The starting design is a 63-residue minibinder whose two helices lie against a largely helical face of the target, a RiboL-PSP-HEPN domain-containing protein from Symbiobacterium thermophilum.

Target sequence: MEACKRDHLRKLWLRAAVPILYAHWEGYIKLAAQAYLAYVASKGLRYCDLQFNFVAVARLGDIQQAARTKQAEKHVQLVESFIRFDTEQARIPTEGIIDTASNLNSEVLSNVLCTIGLPYDEYWRAKAVKIDRSLLGLRNGIAHGERREVTLDEYRELHELVIDCLEYMKRMVEAYCENRWYLRGSALDKRMA

Starting binder sequence: NSDFLKFMIKNLESLLEAVKEFLEVFEKIIGGDGDDDSVKSVLDAVRLYIEKTEEFIEALEEN

In silico complex, binder last:
């Protein structure tokens, strides 16, 4: 009776542990991405010095405004602003930019990385199946009331996956900041030369 | 069961340690330039996350 009760409690706790682990996965990635974006924004760099992703983030409003019209004059003005004002200090917004969609799977992760100019590289591609099918699949199944039993070994594997991915994200952000890889190639070449 | 609760606390502590290590790295990168409003906002968000997770772990340990 008491052993059966403990087994039921362990099963309940393991089912709760997966959504908690997922919340830390999403939260950490979002915060790390926000931190990198804010760091780059704080540098006071010109549009011409920055990797193109930061220019796209800064100009998103202009892009959207031009897309709402078929007037060629508005499209020409957009192109002119990209070219003529490239030497102006970039105003990179940081609020509301990083969107994990409450569903941080490999596709959403790829878009978050692209937004902040980090590569969706072979490391992330190698993790994609476990992220999508194991972490997200279990979280989503539990949220839909599925009676899928989570084993201790499955949880340990997911925990190791998440910790490894968070460490990798930290190392990417650290390396990109330290090596100034937010700079566009010509700006980086001038500084190195 | 107290053994499973210890397991859950250990896992939360490893996640918390990962966040603290990120904060340490990011603070080192910023150096003395934490004055920017956006950088300060993110630092405050990370510190709040750490604080709330520590409070949660403490509550689990007391029960």
């Amino acid at each position: 009776m008491e052993a059966c009760k403990r087994d039921h409690l362990r099963k309940l706790w393991l089912r709760a542990a997966v959504p908690i682990l997922y919340a830390h996965w999403e939260g950490y990635i979002k915060l790390a991405a926000q931190a990198y974006l804010a760091y780059v924004a704080s540098k006071g760099l010109r549009y011409c010095d920055l990797q193109f992703n930061f220019v796209a983030v800064a100009r998103l409003g202009d892009i959207q405004q031009a897309a709402r019209t078929k007037q060629a004059e508005k499209h020409v003005q957009l192109v002119e602003s990209f070219i003529r004002f490239d030497t102006e200090q970039a105003r990179i917004p940081t609020e509301g930019i990083i969107d994990t969609a409450s569903n941080l799977n490999s596709e959403v992760l790829s878009n978050v990385l692209c937004t902040i100019g980090l590569p969706y590289d072979e490391y992330w591609r190698a993790k994609a199946v476990k992220i999508d099918r194991s972490l997200l699949g279990l979280r989503n199944g539990i949220a839909h009331g599925e009676r899928r039993e989570v084993t201790l070994d499955e949880y340990r594997e997911l925990h190791e996956l998440v910790i490894d991915c968070l460490e990798y994200m930290k190392r990417m952000v650290e390396a990109y900041c330290e090596n100034r890889w937010y700079l566009r190639g010509s700006a980086l070449d001038k500084r190195m030369a | 069961n107290s053994d499973f609760l210890k397991f859950m606390i250990k896992n939360l502590e490893s996640l918390l340690e990962a966040v603290k290590e990120f904060l340490e790295v990011f603070e080192k990168i910023i150096g003395g330039d934490g004055d920017d409003d956006s950088v300060k906002s993110v630092l405050d968000a990370v510190r709040l996350y750490i604080e709330k997770t520590e409070e949660f772990i403490e509550a689990l340990e007391e029960n």

The binder's first helix runs from Phe4, beside target Trp13, through Leu15 and Phe22 to Ile29, beside target Tyr39. Its second helix returns past target Ala38 and Leu31, with binder Tyr49 hydrogen-bonding to target His24. Every structure and every effect on binding described here is a computed prediction, not a measurement. Each mutant is compared with the parent sequence, meaning the best design so far.

## D36K and Y49M

This mutant ranks far lower than the starting design. It has no reliable pose, so its contacts cannot be read. In the parent sequence, binder Asp36 touches target Ser42, while Tyr49 lies against target His24 and Leu31. Methionine lacks the ring and hydrogen-bonding hydroxyl, a plausible cost, though the charge reversal at 36 may contribute.

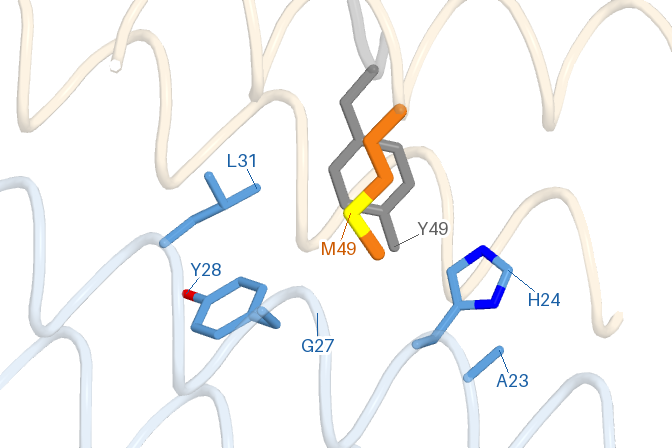
Y49M near target His24, Gly27 and Leu31, with the old side chain gray, the new one orange and target residues blue. Throughout, dashed lines are the polar contacts of just the one model drawn; the text goes by what most predictions agree on, which may be fewer bonds.

## F7L and S38N

The pair is inferior by the score. Binder Phe7 rests against target Leu152 and Tyr155, whereas the smaller leucine only grazes Leu152 and Arg156. Asn38 keeps serine's hydrogen bond to target Thr94, so the lost aromatic packing seems the likelier cause.

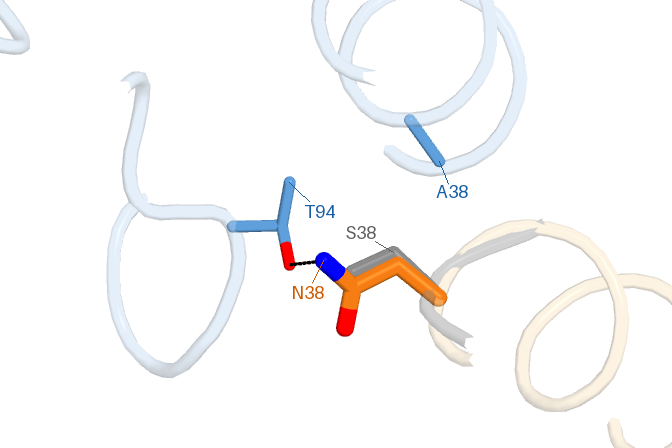
S38N beside target Ala38 and Thr94.

## V46L

V46L ranks higher and becomes the parent sequence. Both side chains meet target Leu31, but leucine reaches farther and suits a helix better, which may improve the seating. Consistent with that, binder Leu5, Ser38 and Tyr49 gain contacts with target Trp13, Ala38 and Gly27, respectively.

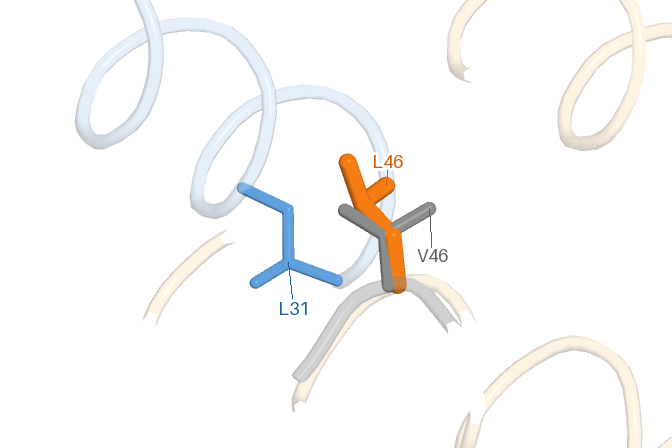
V46L beside target Leu31.

## N11F and E21D

This mutant ranks about level with the parent sequence and is not kept. Phenylalanine at 11 meets target Tyr155 and His159, as asparagine does. Shortening binder Glu21 gives up a salt bridge to target Lys170 but also removes a close approach to the like-charged Glu167, effects that may offset each other.

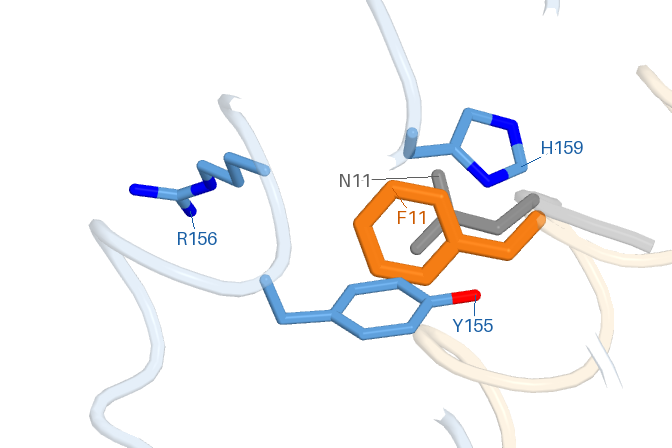
N11F with target Tyr155, Arg156 and His159.

## F4V and V42N

Together these replacements are far inferior by the score. Binder Phe4 spans target Arg10, Trp13 and Leu14, and valine no longer reaches Leu14. Asn42 stays against target Gln34 and Ala35, but puts an amide where a nonpolar group sat. Either could be costly.

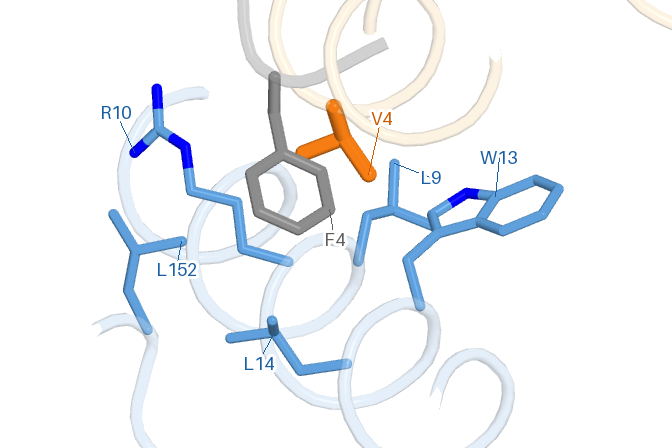
F4V among target Leu9, Arg10, Trp13, Leu14 and Leu152.

## L15Q and L60Y

The mutant ranks much lower. Binder Leu15 normally nestles among target Leu21, His24, His159 and Ile163, and Leu60 touches target Trp13. Here the binder shifts, taking Gln15 to target Tyr28 and Leu31, and Tyr60 to Ala35. Glutamine seems ill suited to leucine's partly hydrophobic pocket, but this pair cannot separate the two effects.

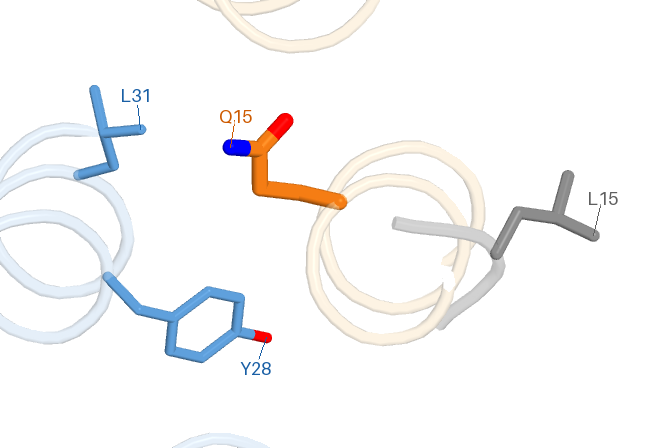
L15Q with target Tyr28 and Leu31, the old binder laid onto the new pose.

## V42I and L46P

This combination falls far below the parent sequence in rank. Isoleucine at 42 keeps target Ala35 and trades Gln34 for Ala38, while proline at 46 hardly reaches target Leu31. Proline also lacks the backbone NH that a helix needs, making it the stronger suspect.

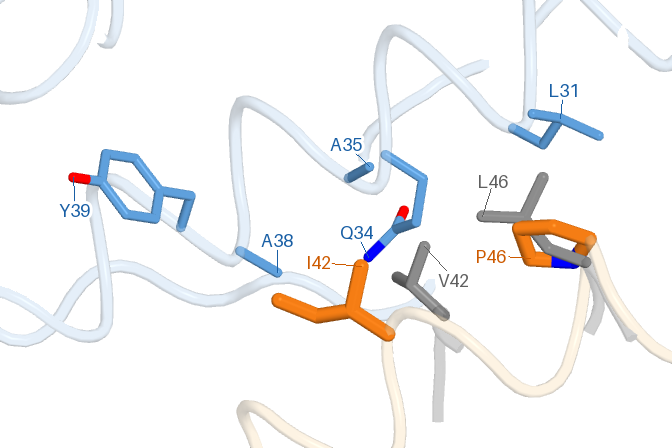
V42I and L46P with target Leu31, Gln34, Ala35, Ala38 and Tyr39.

## V25F

On its own, V25F is markedly inferior by the score. Binder Val25 fits against target Lys170 and Glu174; the ring leaves Lys170 and lies along Glu174, Cys177 and Glu178. Some contacts appear elsewhere, but the second helix loses those from Ser38 to target Ala38 and Tyr49 to target Gly27. The bulk probably disturbs how the helices sit.

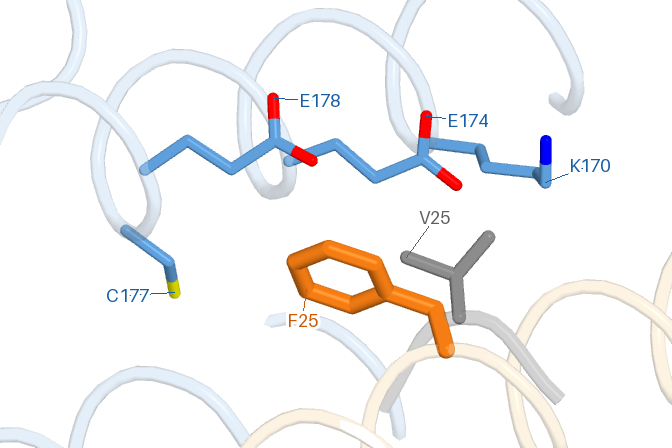
V25F near target Lys170, Glu174, Cys177 and Glu178.

## F22Y

F22Y ranks far lower. Binder Phe22 is surrounded by target Tyr28, Ala32, Ala35, Lys170 and Val173, and with tyrosine no dependable pose emerges. The only addition is a hydroxyl, which suggests that this mostly nonpolar pocket lacks either room or a partner for it.

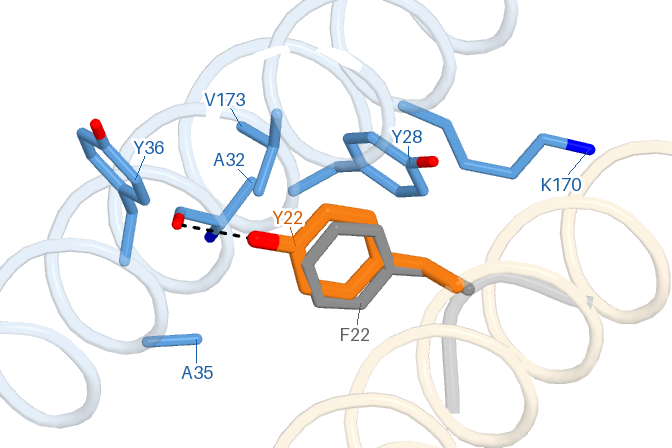
F22Y among target Tyr28, Ala32, Ala35, Lys170 and Val173.

## L60Y

Alone, L60Y is much inferior by the score. The binder shifts again: position 60 moves from target Trp13 to Ala35, and Tyr49 loses target Gly27 and Leu31. The larger, more polar ring apparently does not fit the original arrangement. It could account for the earlier drop without any help from L15Q.

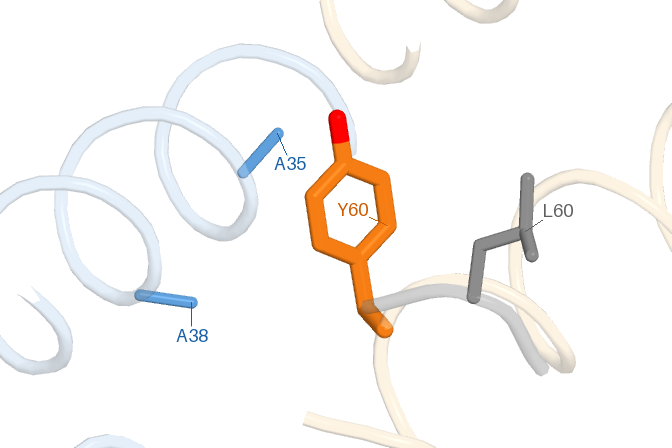
L60Y with target Ala35 and Ala38, the old binder laid onto the new pose.

## M8L

The score is essentially unchanged by M8L, and the parent sequence stands. Binder Met8 touches target Ala17 and Tyr155, while leucine meets Trp13 instead. One hydrophobic contact seems about as useful as another here.

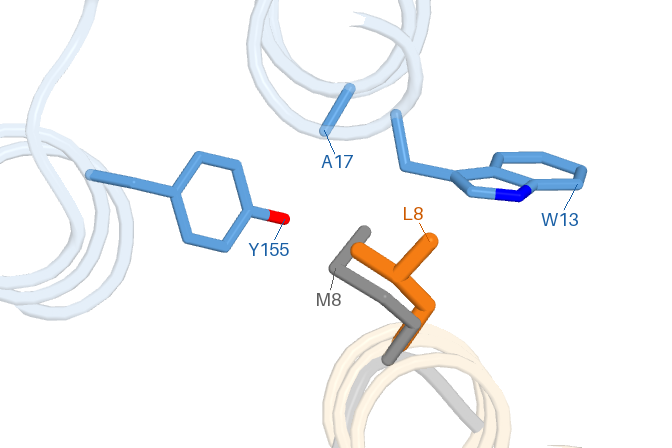
M8L near target Trp13, Ala17 and Tyr155.

## L15S and F56Y

This mutant ranks far lower. Serine at 15 retains target His24 but loses Leu21, His159 and Ile163. Tyrosine at 56 preserves phenylalanine's contact with target Ile20, so the underfilled pocket at 15 is the more apparent defect.

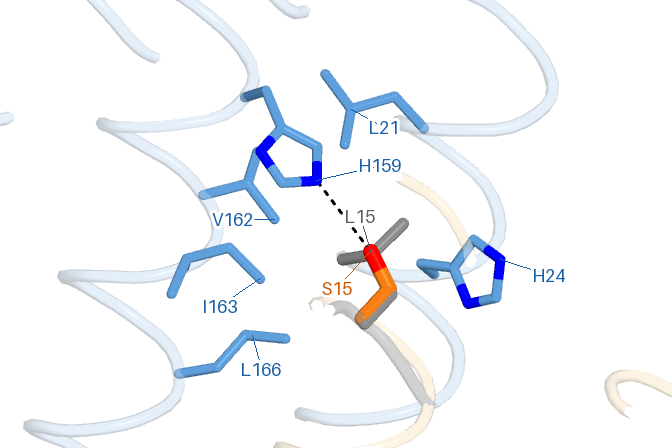
L15S among target Leu21, His24, His159 and Ile163.

## N11Y and F22V

The pair is far inferior by the score and yields no trustworthy pose. Valine would leave much of the Phe22 pocket, between target Tyr28 and Val173, empty. That is the likelier cause, since a ring at binder position 11 seemed tolerated earlier, though tyrosine there is not tested alone.

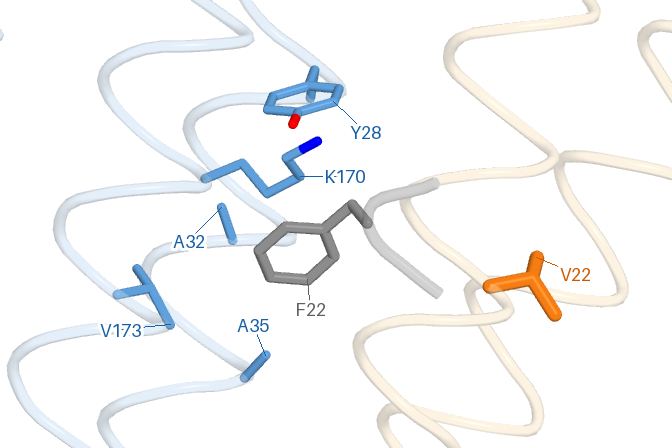
F22V with target Tyr28, Ala32, Ala35, Lys170 and Val173, the mutant laid onto the earlier design's pose.

## Y49I

With Y49I the design ranks much lower. Binder Tyr49 hydrogen-bonds to both the backbone and side chain of target His24 and lies over Gly27 and Leu31. Isoleucine keeps only a nonpolar contact with His24, and the binder docks differently. As with methionine, hydrophobicity alone appears unable to replace the ring and its hydroxyl.

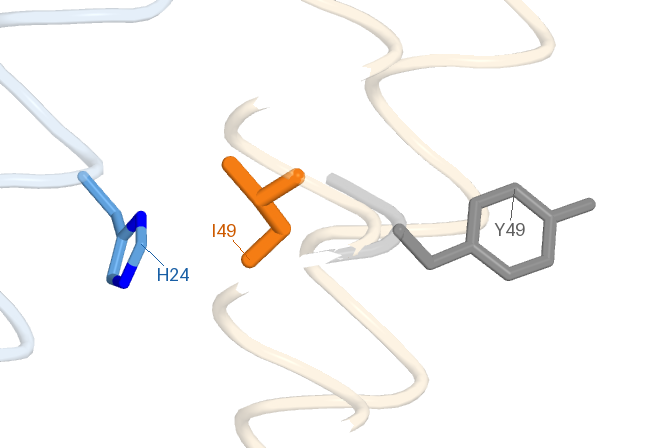
Y49I beside target His24, the old binder laid onto the new pose.

## L5I and S38L

These replacements are inferior by the score. Isoleucine at 5 loses leucine's steady contact with target Trp13. Leucine at 38 touches target Ala41 and Thr94, but gives up Ala38 and serine's hydrogen bond to Thr94. Either loss might matter.

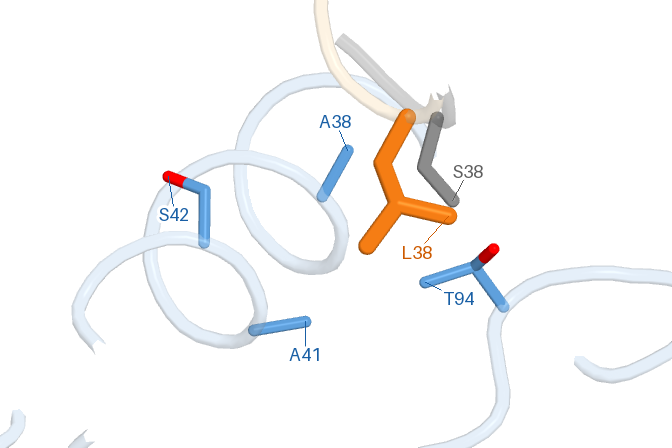
S38L near target Ala38, Ala41, Ser42 and Thr94.

## L15S and I29T

This mutant ranks far below the parent sequence. Binder Ser15 now hydrogen-bonds to target His159, yet again leaves Leu21 and Ile163 uncovered. Threonine at 29 keeps target Cys177 but loses Tyr39. Both replacements remove hydrophobic surface, for which the new bond does not seem to compensate.

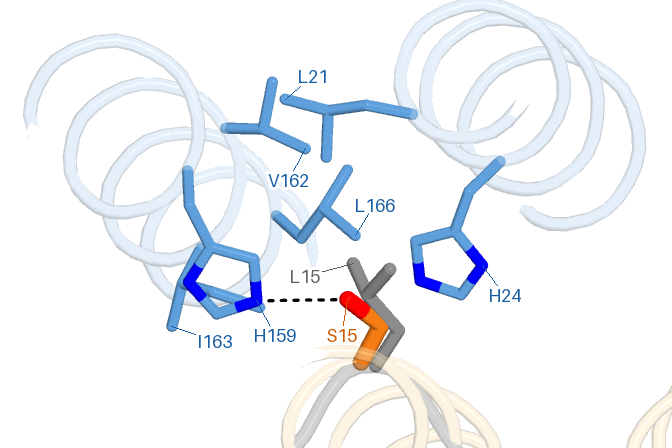
L15S with target Leu21, His24, His159 and Ile163.

## F7D and S14I

By the score, this pair is greatly inferior. Aspartate at 7 forms a salt bridge with target Arg156 but abandons Leu152 and Tyr155. Isoleucine at 14 settles against target His159 and Ile163, which serine only brushes. As with F7L, losing the ring is a plausible cause, although crowding at 14 cannot be excluded.

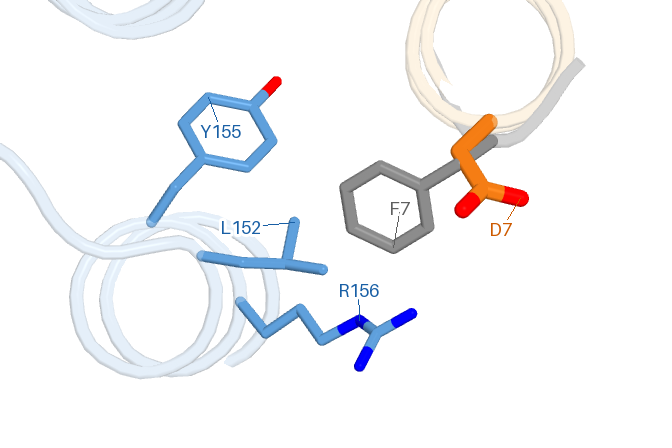
F7D near target Leu152, Tyr155 and Arg156.

## N1M and I29L

This mutant ranks higher, and both replacements are kept. Binder Asn1 only skims target Arg6, whereas methionine lies against Leu9. Leucine at 29 retains isoleucine's contacts with target Tyr39 and Cys177, and binder Leu5 loses target Trp13. The new hydrophobic contact or leucine's greater helix preference could explain the gain; neither is isolated.

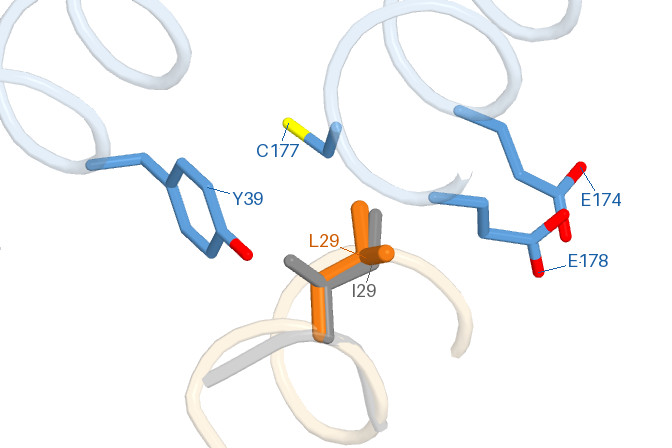
I29L with target Tyr39, Glu174, Cys177 and Glu178.

## The final design and what the target wants

The best design carries N1M, I29L and V46L. It ranks far higher than the start, and its interface is predicted with confidence.

Final binder sequence: MSDFLKFMIKNLESLLEAVKEFLEVFEKLIGGDGDDDSVKSVLDALRLYIEKTEEFIEALEEN

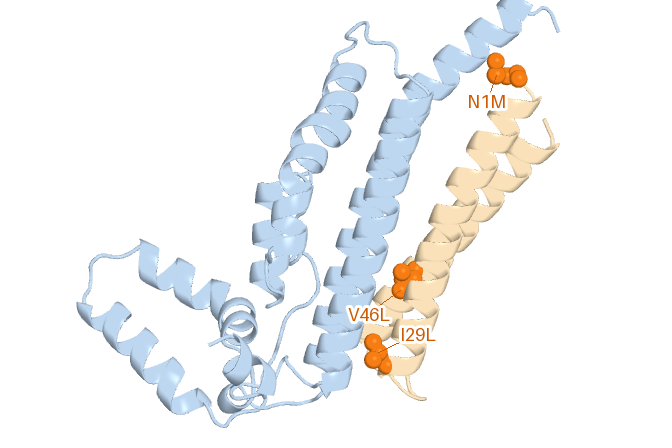
The final complex, with the target pale blue, the binder pale orange and side chains that differ from the start as orange spheres.

The predictions favor closely fitted hydrophobic side chains along both helices. Single replacements give the clearest evidence: phenylalanine at binder position 22 in the pocket by target Tyr28, tyrosine at 49 hydrogen-bonding to target His24, leucine at 46 against target Leu31, a compact valine at 25, and leucine rather than tyrosine at 60.

Paired replacements suggest keeping phenylalanines at binder positions 4 and 7, leucine at 15, a nonpolar residue at 42 and a hydrogen-bonding one at 38, with methionine at 1 and leucine at 29 favored together. Position 8 accepts methionine or leucine, and 11 and 21 appear to allow some variation.

The predictions argue against extra bulk at 22, 25 or 60, proline within the second helix, and trading hydrophobic packing for an isolated hydrogen bond or salt bridge.